# Designing a nanobody against a GspG domain protein

The target is a type II secretion system protein GspG C-terminal domain-containing protein from Verrucomicrobiota.

Target sequence: MRTLLLLALLVAALPGCKKRPAPEAPASVQPATPPDPQRDLAELSMAVRAYYLSQGKHPATLDDLVQARCIYRLPTAPPGKKYAIDAKKLEAVLVDQ

Starting nanobody: QVQLVESGGGLVQAGGSLRLSCAASGITFGDYFMGWYRQAPGKERELVAGIFIREGILYYADSVKGRFTISRDNAKNTVYLQMNSLKPEDTAVYYCAAVGFDDEVRDYWGQGTQVTVSS

Folding the sequences together gives this model.
Amino acid sequence: MRTLLLLALLVAALPGCKKRPAPEAPASVQPATPPDPQRDLAELSMAVRAYYLSQGKHPATLDDLVQARCIYRLPTAPPGKKYAIDAKKLEAVLVDQ
Amino acid sequence: QVQLVESGGGLVQAGGSLRLSCAASGITFGDYFMGWYRQAPGKERELVAGIFIREGILYYADSVKGRFTISRDNAKNTVYLQMNSLKPEDTAVYYCAAVGFDDEVRDYWGQGTQVTVSS
């Protein structure tokens, strides 16, 4: 990936989610970073809420967020953990696998 | 009790402008998403523009980006939608919504205001 301008908000053409939180624009690709649950939960929770606001319902799965373009890709959870959706609060949580 | 009252709709020629207002009462602005939704006949309601009041994060649908501007007046507890370069495709009932994400999701809706854009 050469530029996040290819991620520019023109890709917000997908129905449901017209805008994501803006990621940083890396000039070069770094190796995969370790899981960061605090940052990942914040990003996932914003995606869950954006999905709800645009679709009028909570997402059924985390993959719904990717398909609706509310998040670019799902972050990797730490070993022995997984991310899940709290549909009542419209947020992501980290739970045991 | 929460109330949202829309105003500013009407009939306008294509290329014209309108300004919608949504006066809110019974809520504290800081914890809400304030959004404008629209529904044309035979279509699903869609999110047009909105603002996360605390974070200041703005949203615009692609179809209105560059033409519509959302803003707020905290002293009046009011959000505005300035609609410029209106097209017949913008014809719809426009609804104000307030959505809270505290312990559970709470949605509040106004009555809607008609916007009609003639060619």
């Amino acid at each position: 990936m050469r530029t996040l301008l290819l991620l520019a908000l023109l890709v917000a053409a997908l129905p449901g989610c017209k805008k994501r939180p803006a990621p940083e624009a890396p000039a070069s690709v770094q190796p995969a970073t370790p899981p960061d649950p605090q940052r990942d939960l914040a990003e996932l929770s914003m995606a869950v809420r954006a999905y709800y606001l645009s679709q009028g319902k909570h997402p059924a799965t985390l993959d719904d967020l990717v398909q609706a373009r509310c998040i670019y890709r799902l972050p990797t959870a730490p070993p022995g953990k997984k991310y899940a959706i709290d549909a009542k609060k419209l947020e992501a949580v980290l739970v045991d696998q | 009790q929460v109330q949202l009252v829309e105003s500013g709709g009407g009939l306008v020629q294509a290329g014209g402008s309108l300004r919608l207002s949504c006066a809110a009462s019974g809520i504290t602005f800081g914890d809400y998403f304030m959004g404008w939704y629209r529904q044309a006949p035979g279509k699903e309601r869609e999110l047009v523009a909105g603002i996360f009041i605390r974070e200041g994060i703005l949203y615009y649908a692609d179809s209105v980006k560059g033409r519509f501007t959302i803003s707020r007046d905290n002293a009046k507890n009011t959000v505005y939608l300035q609609m410029n370069s209106l097209k017949p495709e913008d014809t719809a009932v426009y609804y104000c919504a307030a959505v809270g994400f505290d312990d559970e999701v709470r949605d509040y809706w106004g009555q809607g205001t008609q916007v009609t854009v003639s060619s």

The site centers on a target helix bearing Met46, Arg49, Tyr52 and Leu53, with Lys88 and Leu90 nearby. Structures and binding outcomes here are all computed, with nothing measured.

Each trial mutates the template, the best nanobody so far, which changes only where stated. Numbering is sequential along each chain, not by an antibody scheme.

## Trial 1

Problem: What does Tyr59Thr/Val99Leu/Asp103Asn do in CDR2 and CDR3?

Solution: It is predicted to diminish binding sharply. In the template, Val99 rests against target Tyr52 and Leu53, Asp103 grazes target Lys88 and Lys89, and Tyr59 has no steady partner. The variant cannot be placed reliably, leaving the cause unclear.

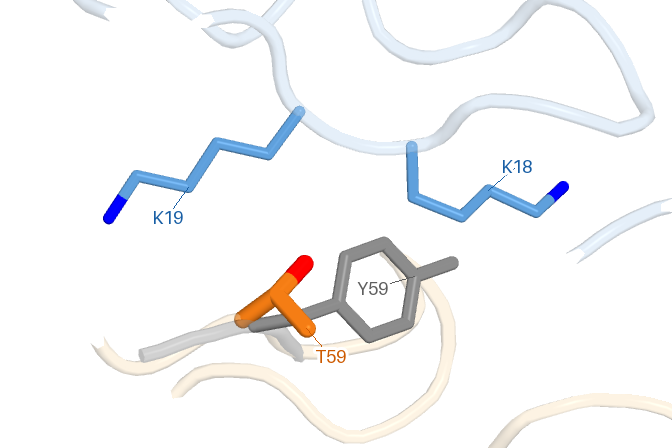
Tyr59Thr on the template's pose near target Lys18 and Lys19, with the old side chain gray, the new orange and target residues blue. Each close-up shows one of several predicted models, with close polar atoms joined by dashes; only those that persist from model to model count as bonds in the text.

## Trial 2

Problem: How does Phe33Val/Ile57Trp, spanning CDR1 and CDR2, fare?

Solution: It is a poorer predicted binder. Val33 still meets target Leu53, and Trp57 lies against target Met46, which isoleucine only brushed. However, the nanobody shifts, parting Phe101 from target Leu53 and Glu104 from target Lys88.

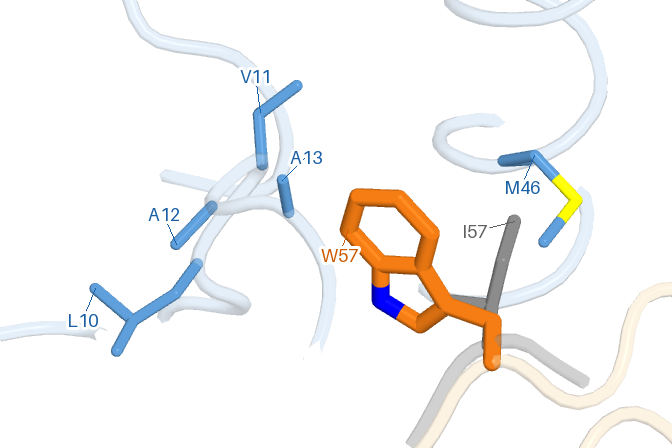
Ile57Trp in the new pose, with target Leu10 to Ala13 and Met46.

## Trial 3

Problem: What follows from Phe52Trp/Glu104Gln/Asp107Trp in CDR2 and CDR3?

Solution: The set is predicted to be neutral. Trp52 adds target Arg49 to its partners Met46 and Leu53. Trp107 keeps the hydrogen bond to target Tyr52 and also reaches Leu53. Gln104 and the Val105 backbone both release target Lys88, so gains and losses may cancel.

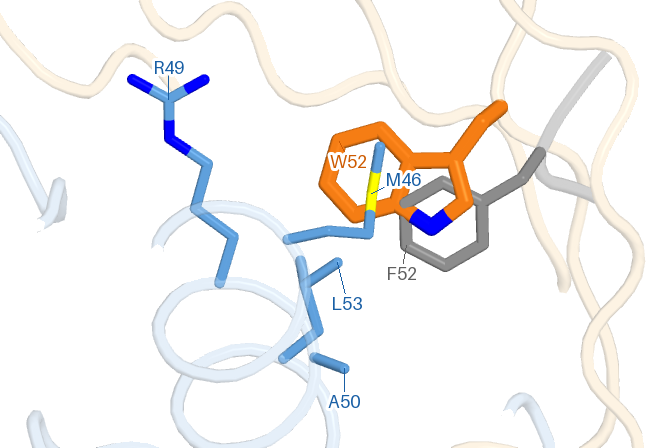
Phe52Trp beside target Met46, Arg49, Ala50 and Leu53.

## Trial 4

Problem: What is the effect of Phe101Ser in CDR3?

Solution: This mutation is predicted to be strongly deleterious, and no dependable pose emerges. The phenylalanine ring covers target Arg49, Leu53 and Leu90. Small, polar serine probably cannot fill that largely nonpolar space.

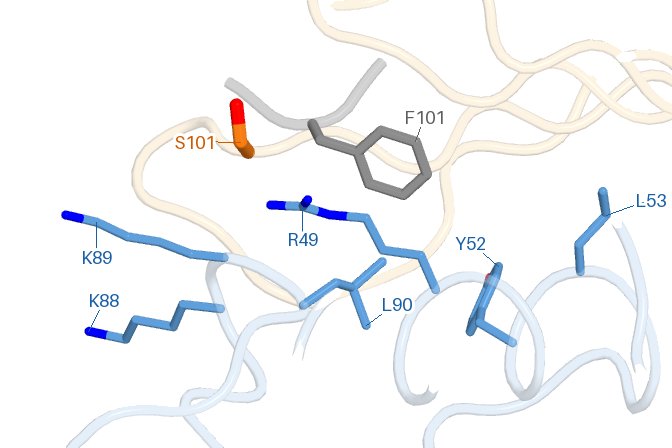
Phe101Ser among target Arg49, Tyr52, Leu53 and Leu90.

## Trial 5

Problem: How does Phe33Trp/Asp102Trp/Asp103Asn affect CDR1 and CDR3?

Solution: The variant is predicted to bind far more weakly, with an uncertain placement. Phe33 sits on target Leu53, while both aspartates skim target Lys89. Crowding by tryptophan or loss of negative charge could be responsible.

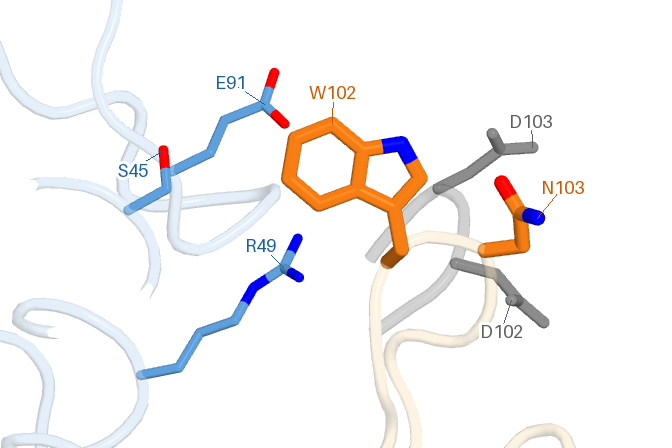
Asp102Trp/Asp103Asn on the template's pose, near target Ser45, Arg49 and Glu91.

## Trial 6

Problem: What happens with Gly30Asp/Ile53Val/Ile57Lys in CDR1 and CDR2?

Solution: Predicted binding is essentially unchanged. Nanobody positions 30 and 53 hold no steady contact before or after, and Lys57 brushes target Met46 as isoleucine did. Lying at the margin probably makes these positions tolerant.

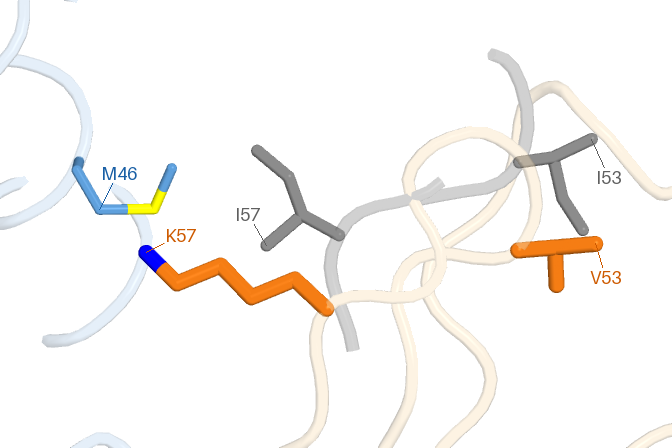
Ile57Lys and Ile53Val, with target Met46.

## Trial 7

Problem: What does Gly100Arg/Asp107Glu do in CDR3?

Solution: The pair is predicted to boost binding and becomes the template. Position 100 stays off the target, while the longer Glu107 preserves the hydrogen bond and packing with target Tyr52. The nanobody resettles: Glu55 and Ile57 meet target Met46, and Phe101 gains target Tyr52, although contacts with target Lys88 loosen. Better coverage of the helix may explain the gain, which belongs to the pair jointly.

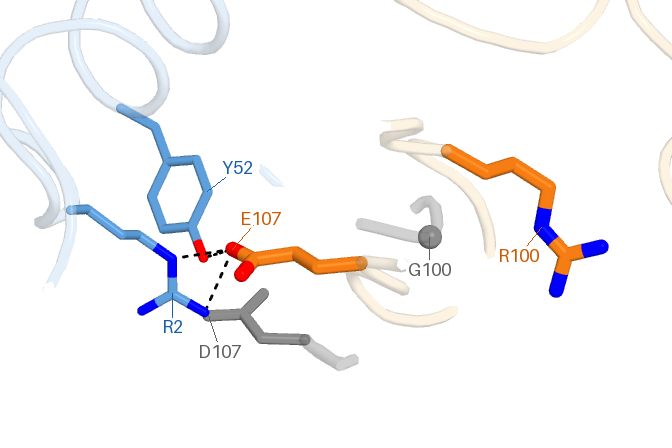
Asp107Glu and Gly100Arg, with target Arg2 and Tyr52.

## Trial 8

Problem: How does Phe101Glu in CDR3 compare?

Solution: It is a much poorer predicted binder, lacking a trustworthy pose. Glutamate could in principle pair with target Arg49, but it replaces a ring that also covers target Tyr52, Leu53 and Leu90. Burying a charge there is probably costly.

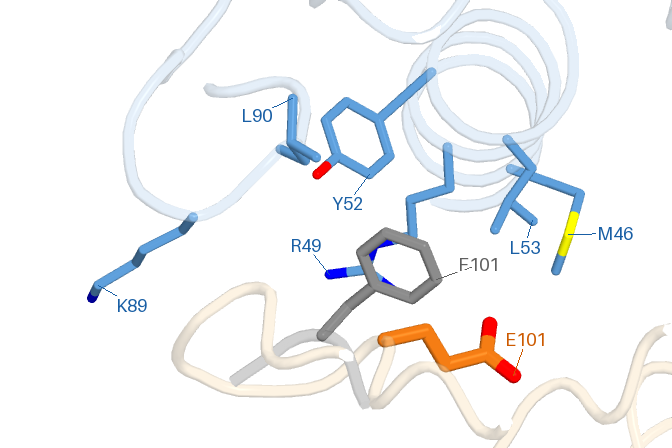
Phe101Glu on the template's pose, near target Arg49, Tyr52, Leu53 and Leu90.

## Trial 9

Problem: What comes of Leu58Tyr/Tyr59Val/Val105Gln in CDR2 and CDR3?

Solution: The combination is predicted to be deleterious. Gln105 keeps target Leu90 but trades valine's packing on target Tyr52 for a hydrogen bond. Tyr58 only grazes target Val11, Val59 finds no partner, and framework Leu47 leaves target Leu53. The new bond may not repay the lost nonpolar contact.

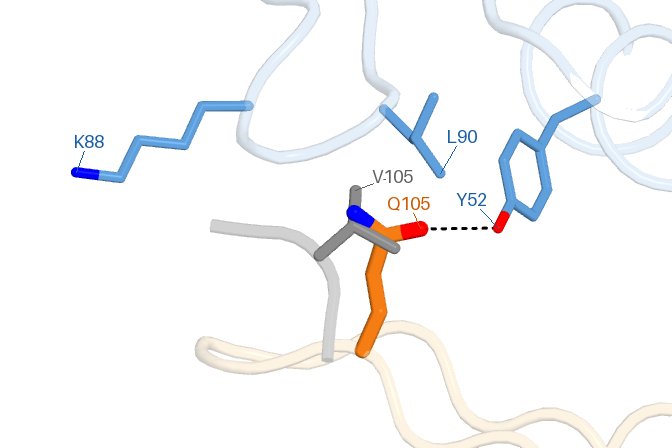
Val105Gln beside target Tyr52, Lys88 and Leu90.

## Trial 10

Problem: What is the effect of Tyr59Met in CDR2?

Solution: This variant is predicted to bind more tightly and is the new template. Tyrosine had no steady contact, whereas methionine settles against target Ala50 and Leu53, even as Leu47 loses the latter. A flexible, nonpolar chain seems to suit this face of the helix.

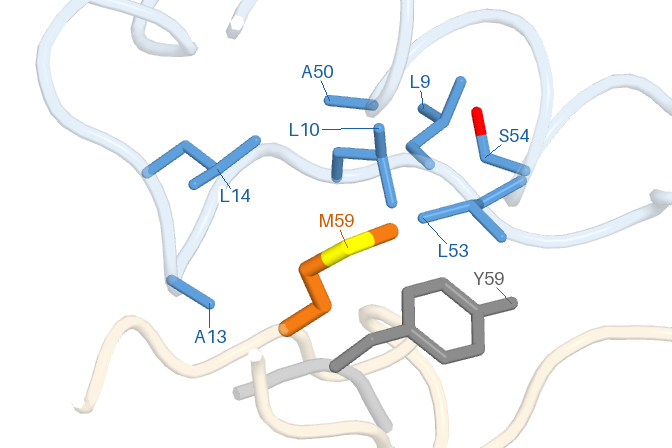
Tyr59Met near target Ala50, Leu53 and Ser54.

## Trial 11

Problem: How does Leu58Val/Phe101Val/Asp103Glu in CDR2 and CDR3 fare?

Solution: It is predicted to diminish binding. Val101 retains target Arg49, Leu53 and Leu90 but no longer reaches Tyr52. Val58 and Glu103 touch the target only lightly. The missing ring is a plausible cause, though it is not isolated here.

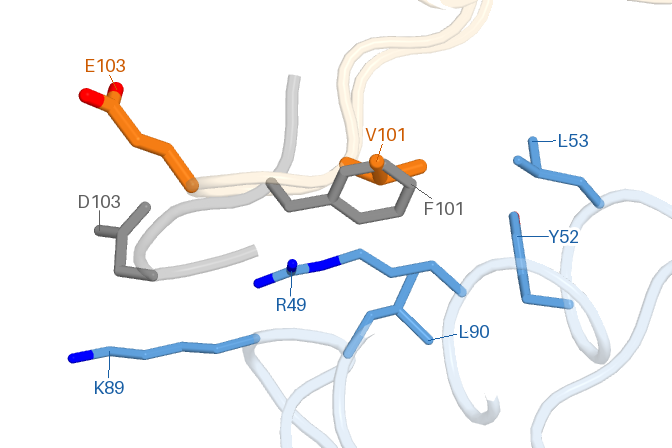
Phe101Val/Asp103Glu with target Arg49, Tyr52, Leu53, Lys89 and Leu90.

## Trial 12

Problem: What follows from Phe52Asn/Glu104Val in CDR2 and CDR3?

Solution: The pair is predicted to be severely deleterious. Asn52 gives up the ring's hold on target Met46 and Leu53. In the shifted pose, position 104 moves from the edge of target Lys88 to Glu43. Uncovering the nonpolar helix face probably contributes.

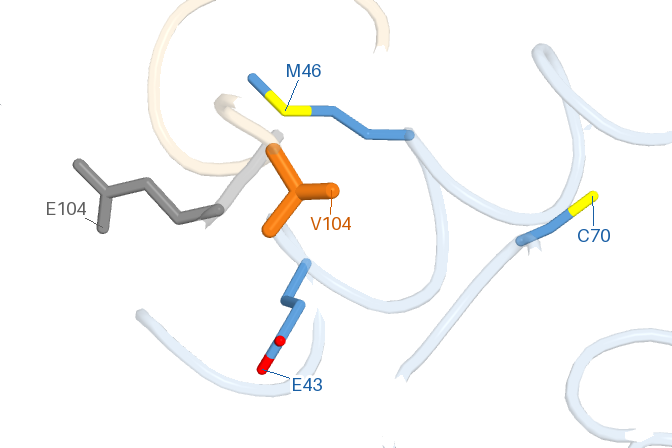
Glu104Val in the new pose, with target Glu43, Met46 and Cys70.

## Trial 13

Problem: What does Phe33Arg do in CDR1?

Solution: It is predicted to diminish binding greatly, and the nanobody cannot be positioned with confidence. Arginine brings a charge to where the ring met target Leu53, a likely mismatch for a hydrocarbon side chain.

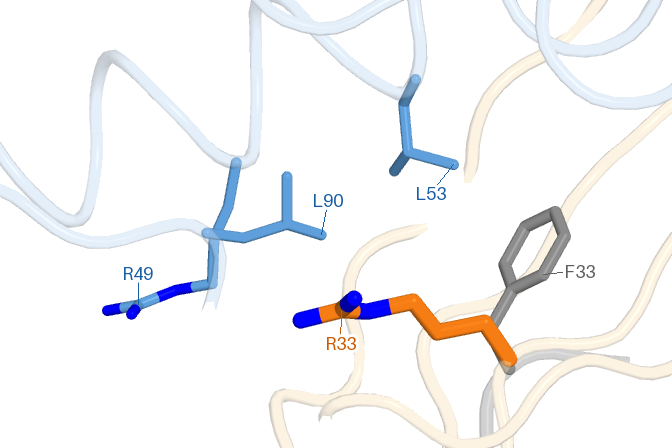
Phe33Arg near target Arg49, Leu53 and Leu90.

## Trial 14

Problem: What happens with Gly30Ser/Asp102Ser/Arg106Tyr in CDR1 and CDR3?

Solution: The set is predicted to be beneficial and is carried forward as the template. Positions 30 and 106 remain without steady partners, and Ser102 skims target Lys89 as aspartate did. Glu104 regains target Lys88 as the pose adjusts, but the mutated residues' own contacts do not explain the gain.

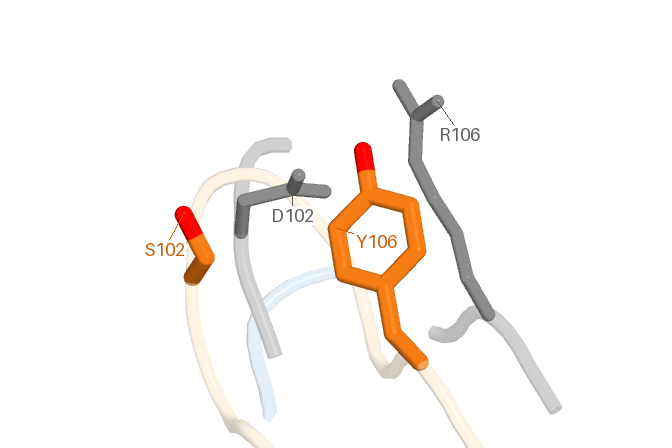
Asp102Ser and Arg106Tyr, with no target residue close enough to draw.

## Trial 15

Problem: How does Phe33Gly/Phe52Tyr in CDR1 and CDR2 compare?

Solution: The variant is predicted to bind much more weakly. Gly33 has no side chain to offer target Leu53, and nanobody Tyr52 meets target Arg49 instead of Met46 and Leu53. Val99 picks up target Tyr52, apparently too little to replace two rings on Leu53.

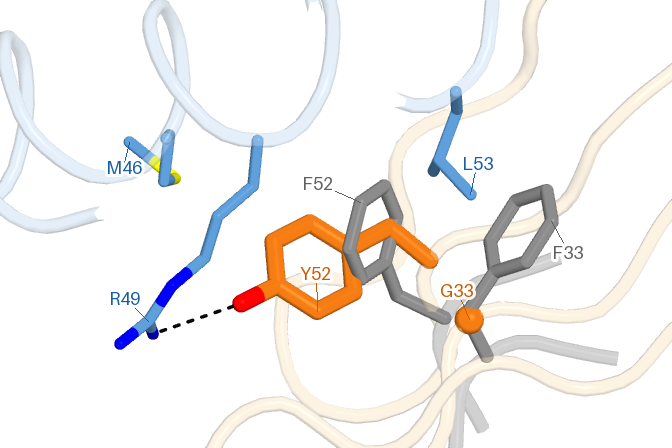
Phe52Tyr and Phe33Gly, with target Met46, Arg49 and Leu53.

## Trial 16

Problem: What comes of Ile57Tyr/Met59Lys/Asp103Gln in CDR2 and CDR3?

Solution: The result is a poorer predicted binder. Tyr57 keeps target Met46 and adds a hydrogen bond to the backbone of target Cys70. Lys59 loses methionine's contact with target Ala50 and merely brushes Ser54, a plausible cost. Position 103 still skims target Lys88 and Lys89.

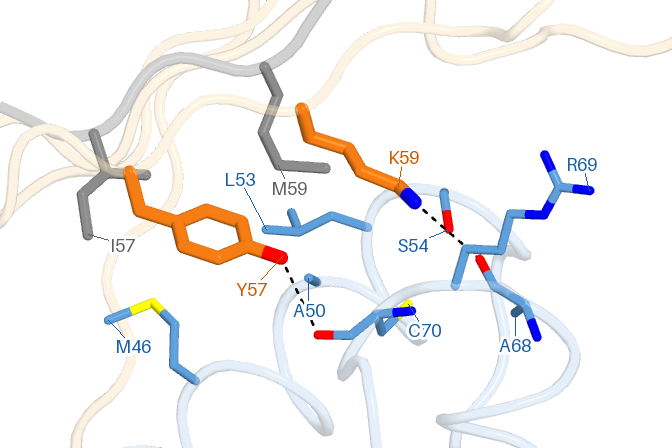
Ile57Tyr/Met59Lys near target Met46, Ala50, Ser54 and Cys70.

## Trial 17

Problem: What does Asp103Gln in CDR3 do alone?

Solution: It is predicted to be neutral. Both side chains only graze target Lys88 and Lys89, so this charge seems dispensable. That points to the CDR2 mutations as the source of the loss in trial 16.

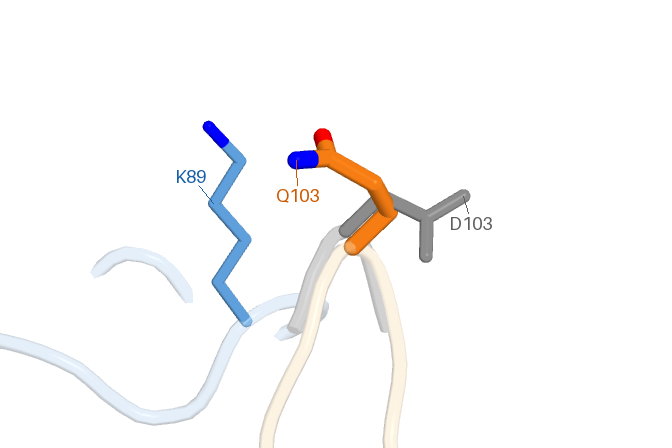
Asp103Gln beside target Lys89.

## Trial 18

Problem: What does Leu58Val in CDR2 do alone?

Solution: Predicted binding stays about level. Leucine had no steady partner, while Val58 meets target Val11 and Ala13 and forms backbone hydrogen bonds with target Ala12 and Leu14. Ile57 loses target Met46, perhaps offsetting these additions.

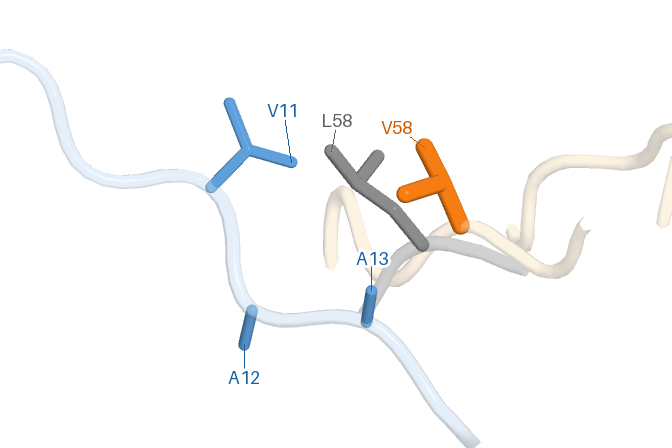
Leu58Val with target Val11, Ala12 and Ala13.

## What this target wants

The best design, from trial 14, carries Gly30Ser/Tyr59Met/Gly100Arg/Asp102Ser/Arg106Tyr/Asp107Glu. It is a far better predicted binder than the start, with a confidently modelled interface.

Final nanobody: QVQLVESGGGLVQAGGSLRLSCAASGITFSDYFMGWYRQAPGKERELVAGIFIREGILMYADSVKGRFTISRDNAKNTVYLQMNSLKPEDTAVYYCAAVRFSDEVYEYWGQGTQVTVSS

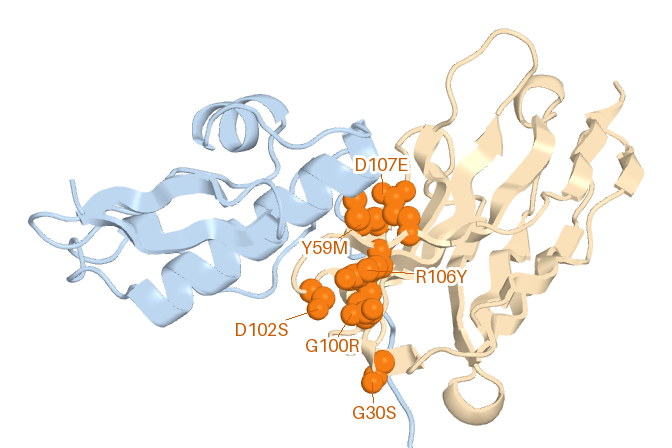
The final complex, with the target pale blue, the nanobody pale orange and mutated side chains as orange spheres.

The predictions favor nonpolar cover of the target helix. Nanobody Phe33 and Phe101 flank target Leu53, with Phe101 also spanning Arg49, Tyr52 and Leu90. Nanobody position 52 suits phenylalanine, or possibly tryptophan, over target Met46 and Leu53. Met59 adds a flexible contact with target Ala50.

Around this core, Val99 meets target Leu53, framework Tyr37 hydrogen-bonds to its backbone, and Val105 covers target Tyr52 and Leu90. Position 107 hydrogen-bonds to target Tyr52 as aspartate, tryptophan or the retained glutamate.

The predictions argue against charge at nanobody positions 33 and 101 and a small polar residue at 101. Less directly, they disfavor shrinking 33, 52 or 101, or placing lysine at 59. Positions 30, 58 and 103 appear more forgiving, and added hydrogen bonds seem a poor trade for nonpolar contact with the helix.